# Mutating a minibinder against an arrestin-like domain

The target is an arrestin-like N-terminal domain-containing protein from Desulfatibacillum: MTMMNVQLEGGTIFKPGETITGQVSWYLDKRPKAARVRLFWYTMGKGTEDSQVEEQQVFDKPMQQDNRSFKFKLPIAPYSFSGTLISLRWGVELDIKGVKEVCTKEFVLSPFDKEIVL

The starting design is a helical minibinder of 81 residues: MNNLERLQSQAGEVSLAFLRAFIRIARNSLYKSPFGTPEEKAAFERAAAAVEAEPTEAAIKDLFRVVYVTDRGVREREERQ

Predicted starting complex, target first:
């Protein structure tokens, strides 16, 4: 039985340049050799897909059962936006070596109180 | 307020860093996508070039209008299929 979780503090909408914090946790069948959390964005829609990892945090000496905090300073661009042809989404993902799937929590990066919608 | 009106109001408040990233990303999406018509792609490039030359509020508003119209066009064509 395996279990992974990513939690963001302070909601799901954040401003450019803001520092976001959160927690990751896991319960695995065996002790992992590596665990890290990445800050990323990707595009989706009818157009060409693209993605970018902006920053990562590697967790020292990960255990079989674990809970760790993370902290990222968000860049000033790009903002999140939604459209039919193209959307841009932000997220934090927990990646554990030896586990096929990643655990992701998405959020909106916007200088406004809401996502830009095309 | 509809989405275009909201986009127009946002035009004066987005950063240059965002505009450069947005144009780069949208250009790649449109030019490689089968879903934008040649006319839509040309309109996007004219509006993007105007912002790249001088990012006035008027140029940014026009770019957002062009992107909004293109997105609606793609959606409406798909809804007919």
């Amino acid at each position: 039985m395996t279990m992974m979780n990513v939690q963001l503090e302070g909601g799901t909408i954040f401003k450019p340049g803001e520092t976001i914090t959160g927690q990751v946790s896991w319960y695995l069948d065996k002790r992992p050799k590596a665990a890290r959390v990445r800050l990323f964005w990707y595009t989706m829609g009818k157009g060409t897909e693209d993605s970018q990892v902006e920053e990562q945090q590697v967790f020292d000496k990960p255990m079989q059962q674990d809970n760790r905090s993370f902290k990222f300073k968000l860049p000033i661009a790009p903002y999140s936006f939604s459209g039919t042809l193209i959307s841009l989404r932000w997220g934090v993902e927990l990646d554990i070596k030896g586990v096929k799937e990643v655990c992701t929590k998405e959020f909106v990066l916007s200088p406004f109180d809401k996502e830009i919608v095309l | 307020m509809n989405n275009l009106e909201r986009l127009q109001s946002q035009a004066g408040e987005v950063s240059l860093a965002f505009l450069r990233a947005f144009i780069r990303i949208a250009r790649n999406s449109l030019y490689k996508s089968p879903f934008g018509t040649p006319e839509e792609k040309a309109a996007f490039e004219r509006a993007a070039a105007a912002v790249e030359a001088e990012p006035t509020e008027a140029a940014i508003k026009d770019l957002f209008r062009v992107v909004y119209v293109t997105d609606r066009g793609v959606r409406e064509r798909e809804e007919r299929q």

The site combines strands and loops. The binder's helix 1 lies against the target's C-terminal stretch, from F112 to L118. Helix 2 crosses a hydrophobic surface that includes target W41, P78, F81 and I86, while helix 4 reaches the target loops around K46 and T84.

Every structure and binding effect here is computed, not measured. Each mutant is built on the best design so far, called the parent sequence, and compared with it.

## 1. F22K

Binder F22, in helix 2, rests against target F81 and here becomes lysine. Relative to the parent sequence, predicted binding deteriorates sharply. The model cannot place the mutant reliably, so there are no new contacts to read. A likely cause is the cost of pulling a charge out of water and setting it beside a nonpolar ring. F22 stays.

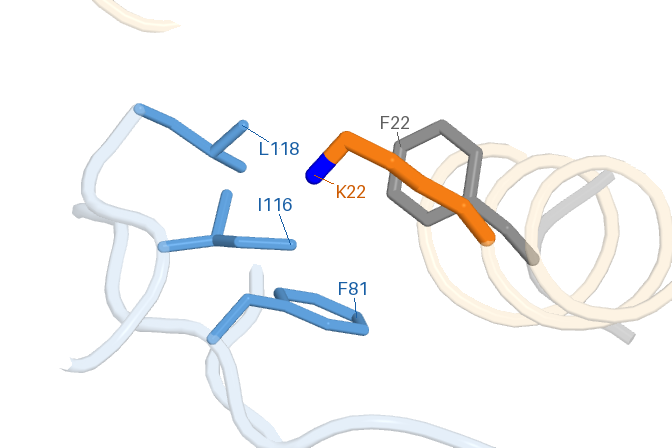
F22K laid onto the parent's pose, with the old side chain gray, the new one orange and target F81, I116 and L118 blue. The close-ups each come from a single predicted structure, whose polar contacts are dashed; the text follows the consensus of the predictions, so the two can differ.

## 2. V14F

In the loop after helix 1, binder V14 touches target Y79 and F112. Given V14F, the model expects diminished binding. Phenylalanine reaches the same partners, but neighbouring binder S15 loses its backbone hydrogen bond to target Y79. The larger ring may nudge the loop out of position, and the parent keeps valine.

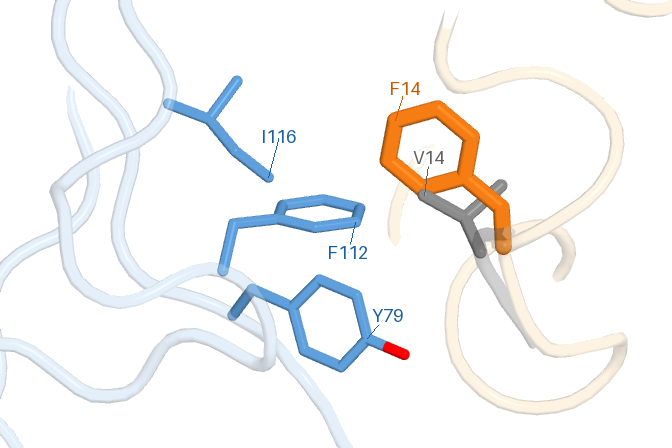
V14F beside target Y79, F112 and I116.

## 3. S15E

Binder S15 hydrogen-bonds to target Y79 through its backbone and its side chain. With S15E, the modelled association seems to deteriorate greatly, and no dependable binding arrangement emerges. Glutamate is longer than serine and charged, so it probably cannot reproduce the close polar fit of a small hydroxyl. The mutation is dropped.

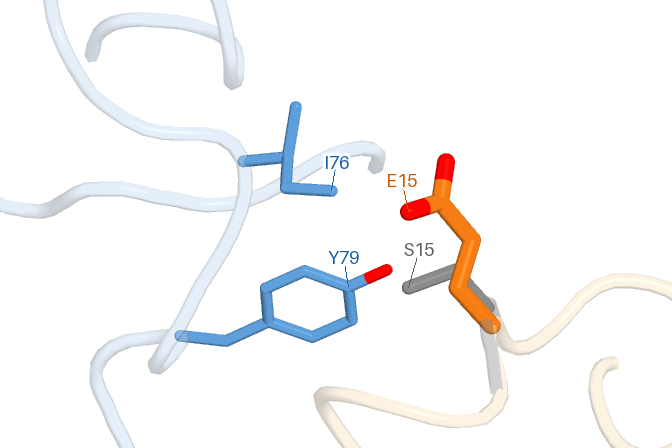
S15E near target I76 and Y79.

## 4. S15M

The same serine, the binder's hydrogen-bonding partner for target Y79, now becomes methionine. By the prediction, this mutant may well bind far less avidly. Its position on the target is again uncertain. Methionine is neutral, so charge alone cannot explain both results: extra length or the missing hydroxyl is the likelier common cause. S15 remains.

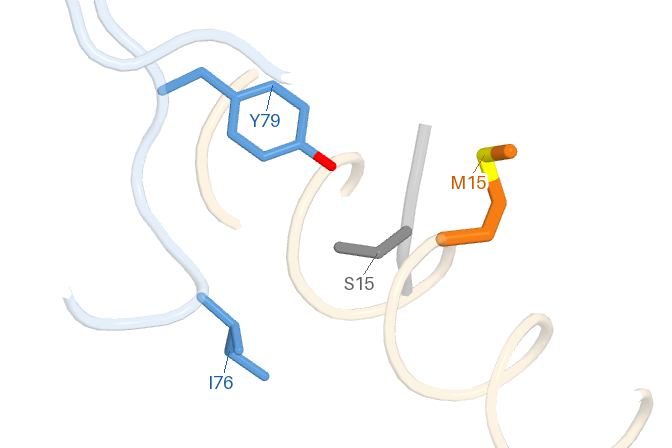
S15M laid onto the parent's pose, with target I76 and Y79.

## 5. E13Y

Binder E13, at the end of helix 1, leans on target F112. With tyrosine there, computed binding deteriorates relative to the parent sequence. The new ring still meets F112, but binder V14 loses touch with that residue, and binder N3 parts from target V117. Accommodating a rigid ring may disturb the packing along helix 1. Glutamate stays.

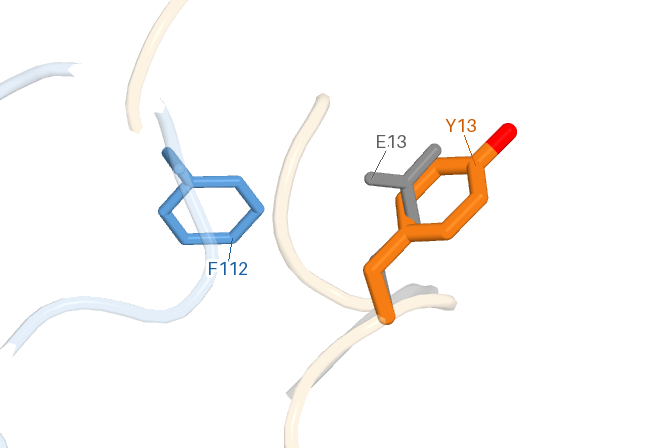
E13Y next to target F112.

## 6. F22D

This mutation puts aspartate in place of binder F22, the ring that contacts target F81. Given F22D, the model expects greatly diminished binding and finds no convincing way to seat the binder. Both signs of charge fare badly here, which points to a need for nonpolar packing. The parent is unchanged.

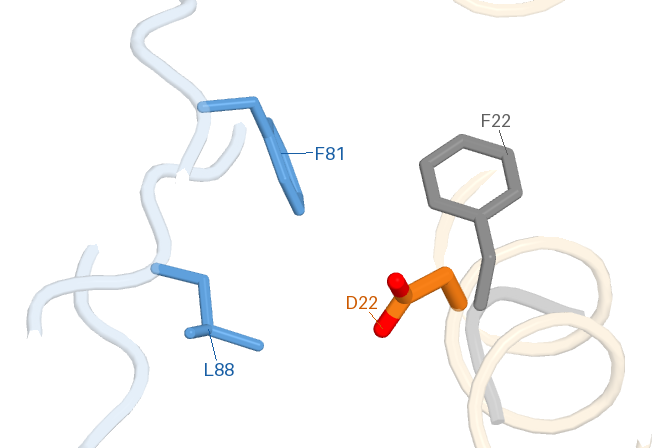
F22D with target F81 and L88.

## 7. F35W

Binder F35 sits in the loop after helix 2, against target K46. With F35W, the predicted association seems to hold. Tryptophan keeps that contact and also reaches target L85, but extra surface at this spot apparently adds little. The parent retains F35.

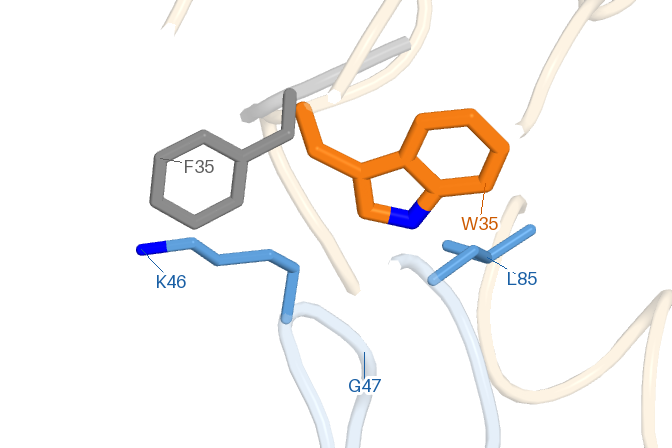
F35W beside target K46, G47 and L85.

## 8. V67I

In helix 4, binder V67 touches L118, the target's last residue. With V67I, the model suggests, the binder may well bind more avidly. Isoleucine still meets L118, while binder Y68 lets go of it and binder F18 gains contact with target F81. The added carbon plausibly fills the space better while preserving valine's branched, hydrophobic character. V67I joins the parent sequence.

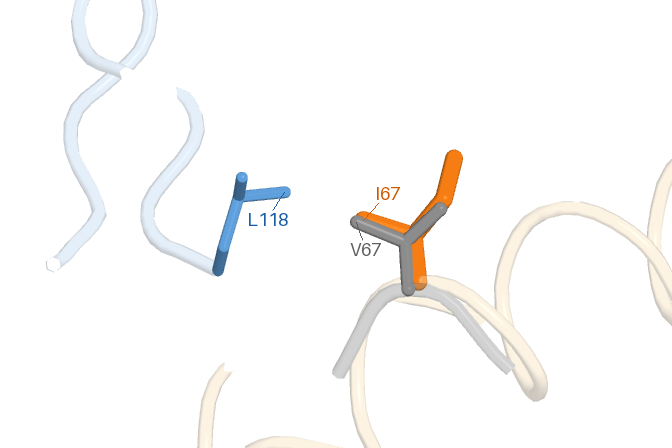
V67I against target L118.

## 9. V74H

Further along helix 4, binder V74 only grazes target K46 and T84 in the new parent. With histidine in its place, predicted binding deteriorates. H74 lies against target K46 and L85, and binder N3 gains a hydrogen bond to the backbone of target L118, but binder D71 loses contact with target G83. The ring may crowd the way helix 4 sits on this loop. V74 is kept.

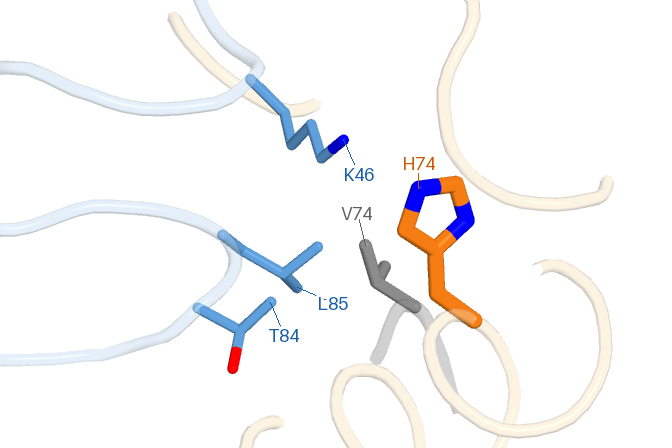
V74H among target K46, T84 and L85.

## 10. Q10D and E78P

Binder Q10, in helix 1, touches target F112, and binder E78, in helix 4, forms a salt bridge with target K46. Given Q10D and E78P together, the model expects diminished binding.

D10 still meets target F112, whereas the proline makes no lasting contact. Binder F18 slips off target F81, although binder N3 and Y68 pick up contacts with target L118. Proline lacks the backbone NH that a helix uses, and aspartate is a poorer helix former than glutamine, so either could be responsible. Neither is kept.

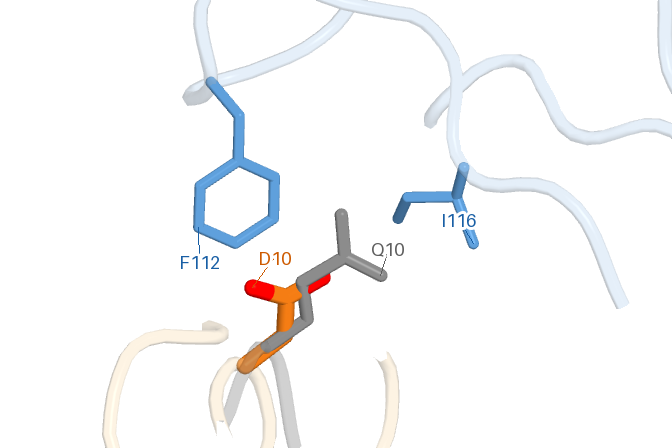
Q10D with target F112 and I116.

## 11. F18Y and L30R

Both mutations fall in helix 2, where binder F18 contacts target P78, Y79 and F81, and binder L30 contacts target L85. With F18Y and L30R, the computed association seems to hold.

The binder shifts, bringing Y18 against target W41, P78 and L88 and leaving R30 without a steady partner. Binder L7, Q10 and E13 lose contacts, while M1 and N3 gain others along the target's C-terminal stretch. These changes may offset one another, but the separate effects of the mutations are unknown. The parent stands.

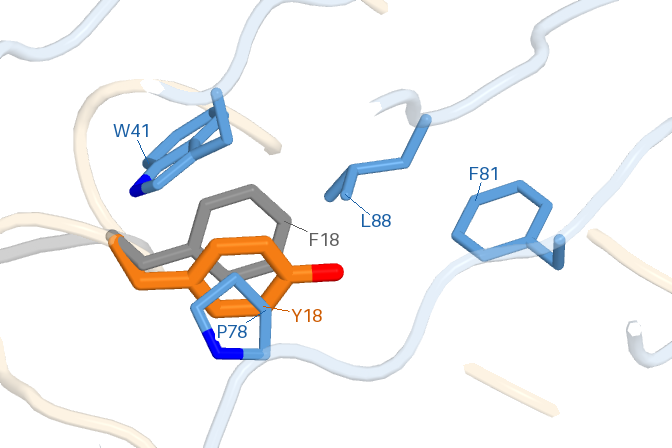
F18Y with target W41, P78, F81 and L88, the old binder laid onto the new pose.

## 12. V14G and S29I

Binder V14 touches target Y79 and F112, while binder S29, in helix 2, hydrogen-bonds to the backbone of target T48. With V14G and S29I, the binder is predicted to bind much as before.

The pose moves here too. G14 merely brushes target A77, and I29 settles against target L85 and I86. Binder M1, N3 and R6 gain contacts as L7, Q10 and E13 lose them. New hydrophobic packing may compensate for what is given up. Neither mutation is carried forward.

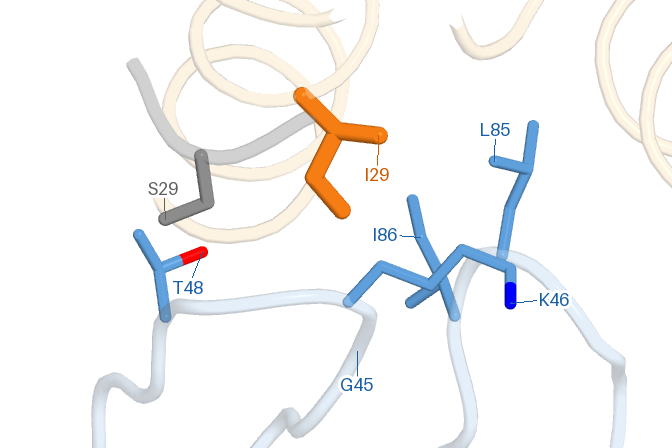
S29I with target K46, T48, L85 and I86, the old binder laid onto the new pose.

## 13. F18E

Glutamate replaces binder F18, which nestles against target P78, Y79 and F81. Relative to the parent sequence, predicted binding deteriorates severely, and the model gives no trustworthy pose. Tyrosine is tolerated here alongside L30R, so this patch probably accepts an aromatic ring but resists a buried charge. F18 stays.

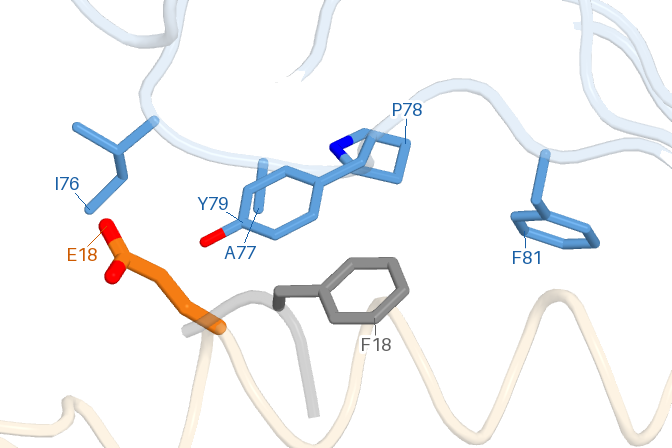
F18E laid onto the parent's pose, near target P78, Y79 and F81.

## 14. D71Q and E78Q

In helix 4, binder D71 rests on target G83 and T84 and hydrogen-bonds to the backbone of T84 and L85. Binder E78 pairs with target K46. Given D71Q and E78Q, the model expects improved binding.

Q71 keeps the aspartate's contacts, adds packing with target L85 and L118, and hydrogen-bonds to the L118 backbone. Q78 gives up the salt bridge and hardly reaches K46. Elsewhere, binder F22 meets target L118, binder T70 meets target L85, and binder S33 bonds to the backbone of target K46.

Glutamine is longer than aspartate and can donate as well as accept hydrogen bonds, which may let Q71 bridge the target's loop and tail. Neither mutation is tested alone, however, so credit belongs to the pair. Both enter the parent sequence.

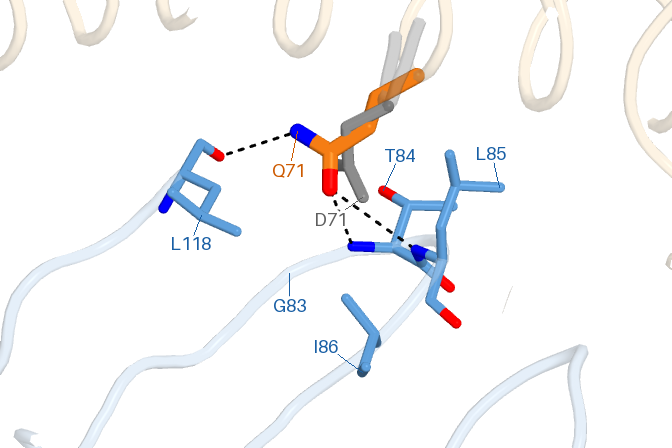
D71Q with target G83, T84, L85, I86 and L118.

## 15. I25T

Binder I25, in helix 2, lies against target W41 and P78. With I25T, the modelled association seems to improve greatly.

The binder repositions, and T25 hydrogen-bonds to target T43 while fitting against T43, M44 and I86. Binder M1 and R6 now reach target F112 as binder Q10 leaves it. Binder N3 gains target I116, and R6 releases target V117. Threonine is branched like isoleucine but smaller, with a hydroxyl, which may allow helix 2 a better seat. The gain could owe as much to this rearrangement as to the new bond. I25T is carried forward.

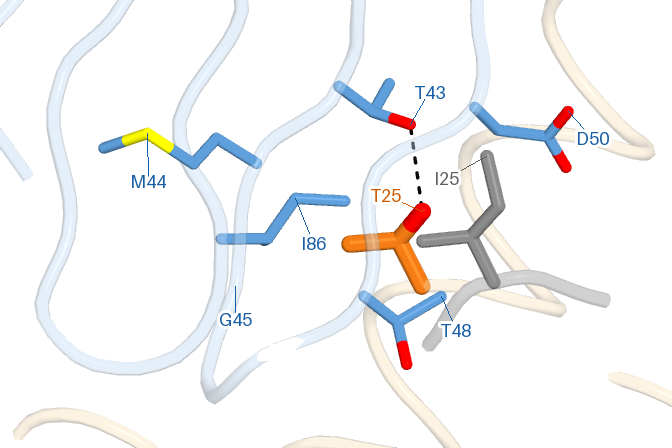
I25T with target T43, M44 and I86, the old binder laid onto the new pose.

## 16. E13R

In the current parent, binder E13 touches target I76. With E13R, the model suggests, the binder may well bind just as before. Arginine keeps that contact and adds hydrogen bonds to the target's I76 backbone and Y79. These may do little more than replace bonds to water. The mutation is not adopted.

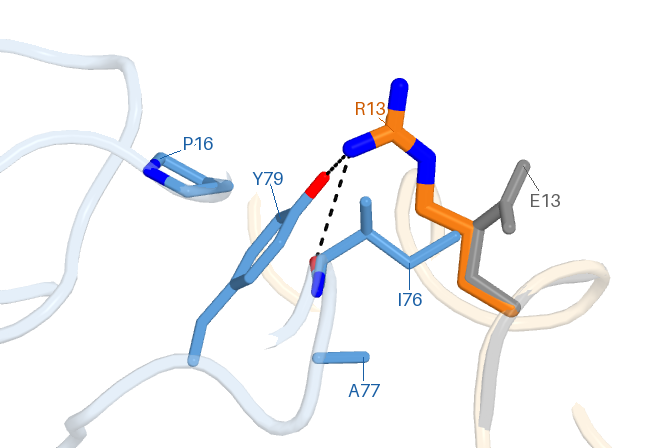
E13R near target P16, I76, A77 and Y79.

## 17. E13N

Binder E13, still against target I76, now becomes asparagine. Relative to the parent sequence, predicted binding is essentially unchanged. N13 also touches I76, suggesting that charge and length matter little here in this pose. The parent keeps glutamate.

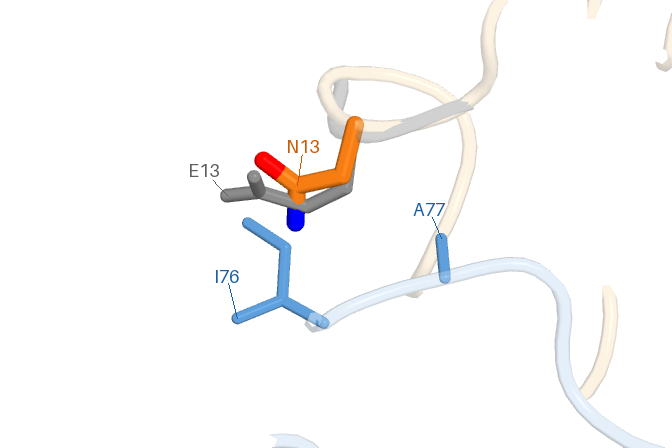
E13N beside target I76 and A77.

## The final design

The best design carries I25T, V67I, D71Q and E78Q. It is predicted to bind far better than the starting design, with a confidently modelled interface.

Its sequence is: MNNLERLQSQAGEVSLAFLRAFIRTARNSLYKSPFGTPEEKAAFERAAAAVEAEPTEAAIKDLFRVIYVTQRGVRERQERQ

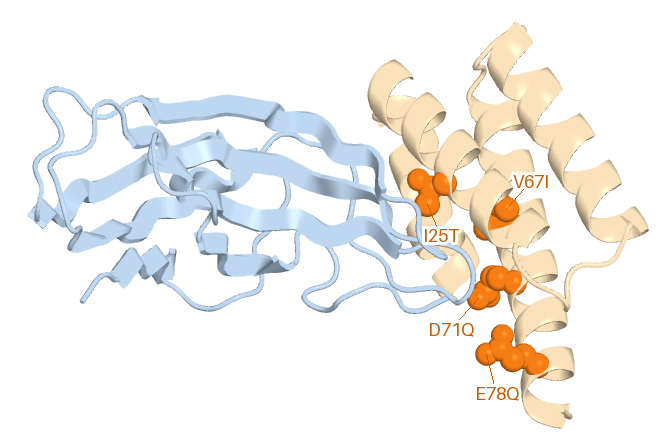
The final complex, with the target pale blue, the binder pale orange and the side chains changed from the start as orange spheres.

## What this target wants

The predictions favor an aromatic centre on helix 2, with binder F18 and F22 covering target W41, P78, F81, I86 and L88. Beside it, they prefer threonine to isoleucine at binder position 25, where a small polar side chain can reach target T43.

On helix 4, they favor isoleucine at 67 and the glutamine pair at 71 and 78. Q71 contacts both the target's T84 loop and its terminal L118, while the salt bridge to target K46 appears dispensable in that combination. Binder position 13 accepts varied polar side chains in the final pose.

The predictions argue most strongly against charge at binder position 22, an acid at 18 and long replacements for S15, although that serine is tested only in the starting pose. Rings at 13, 14 and 74 are also disfavored where tried, as is Q10D combined with E78P. Extra contacts alone, as with F35W and E13R, are no guarantee of better predicted binding.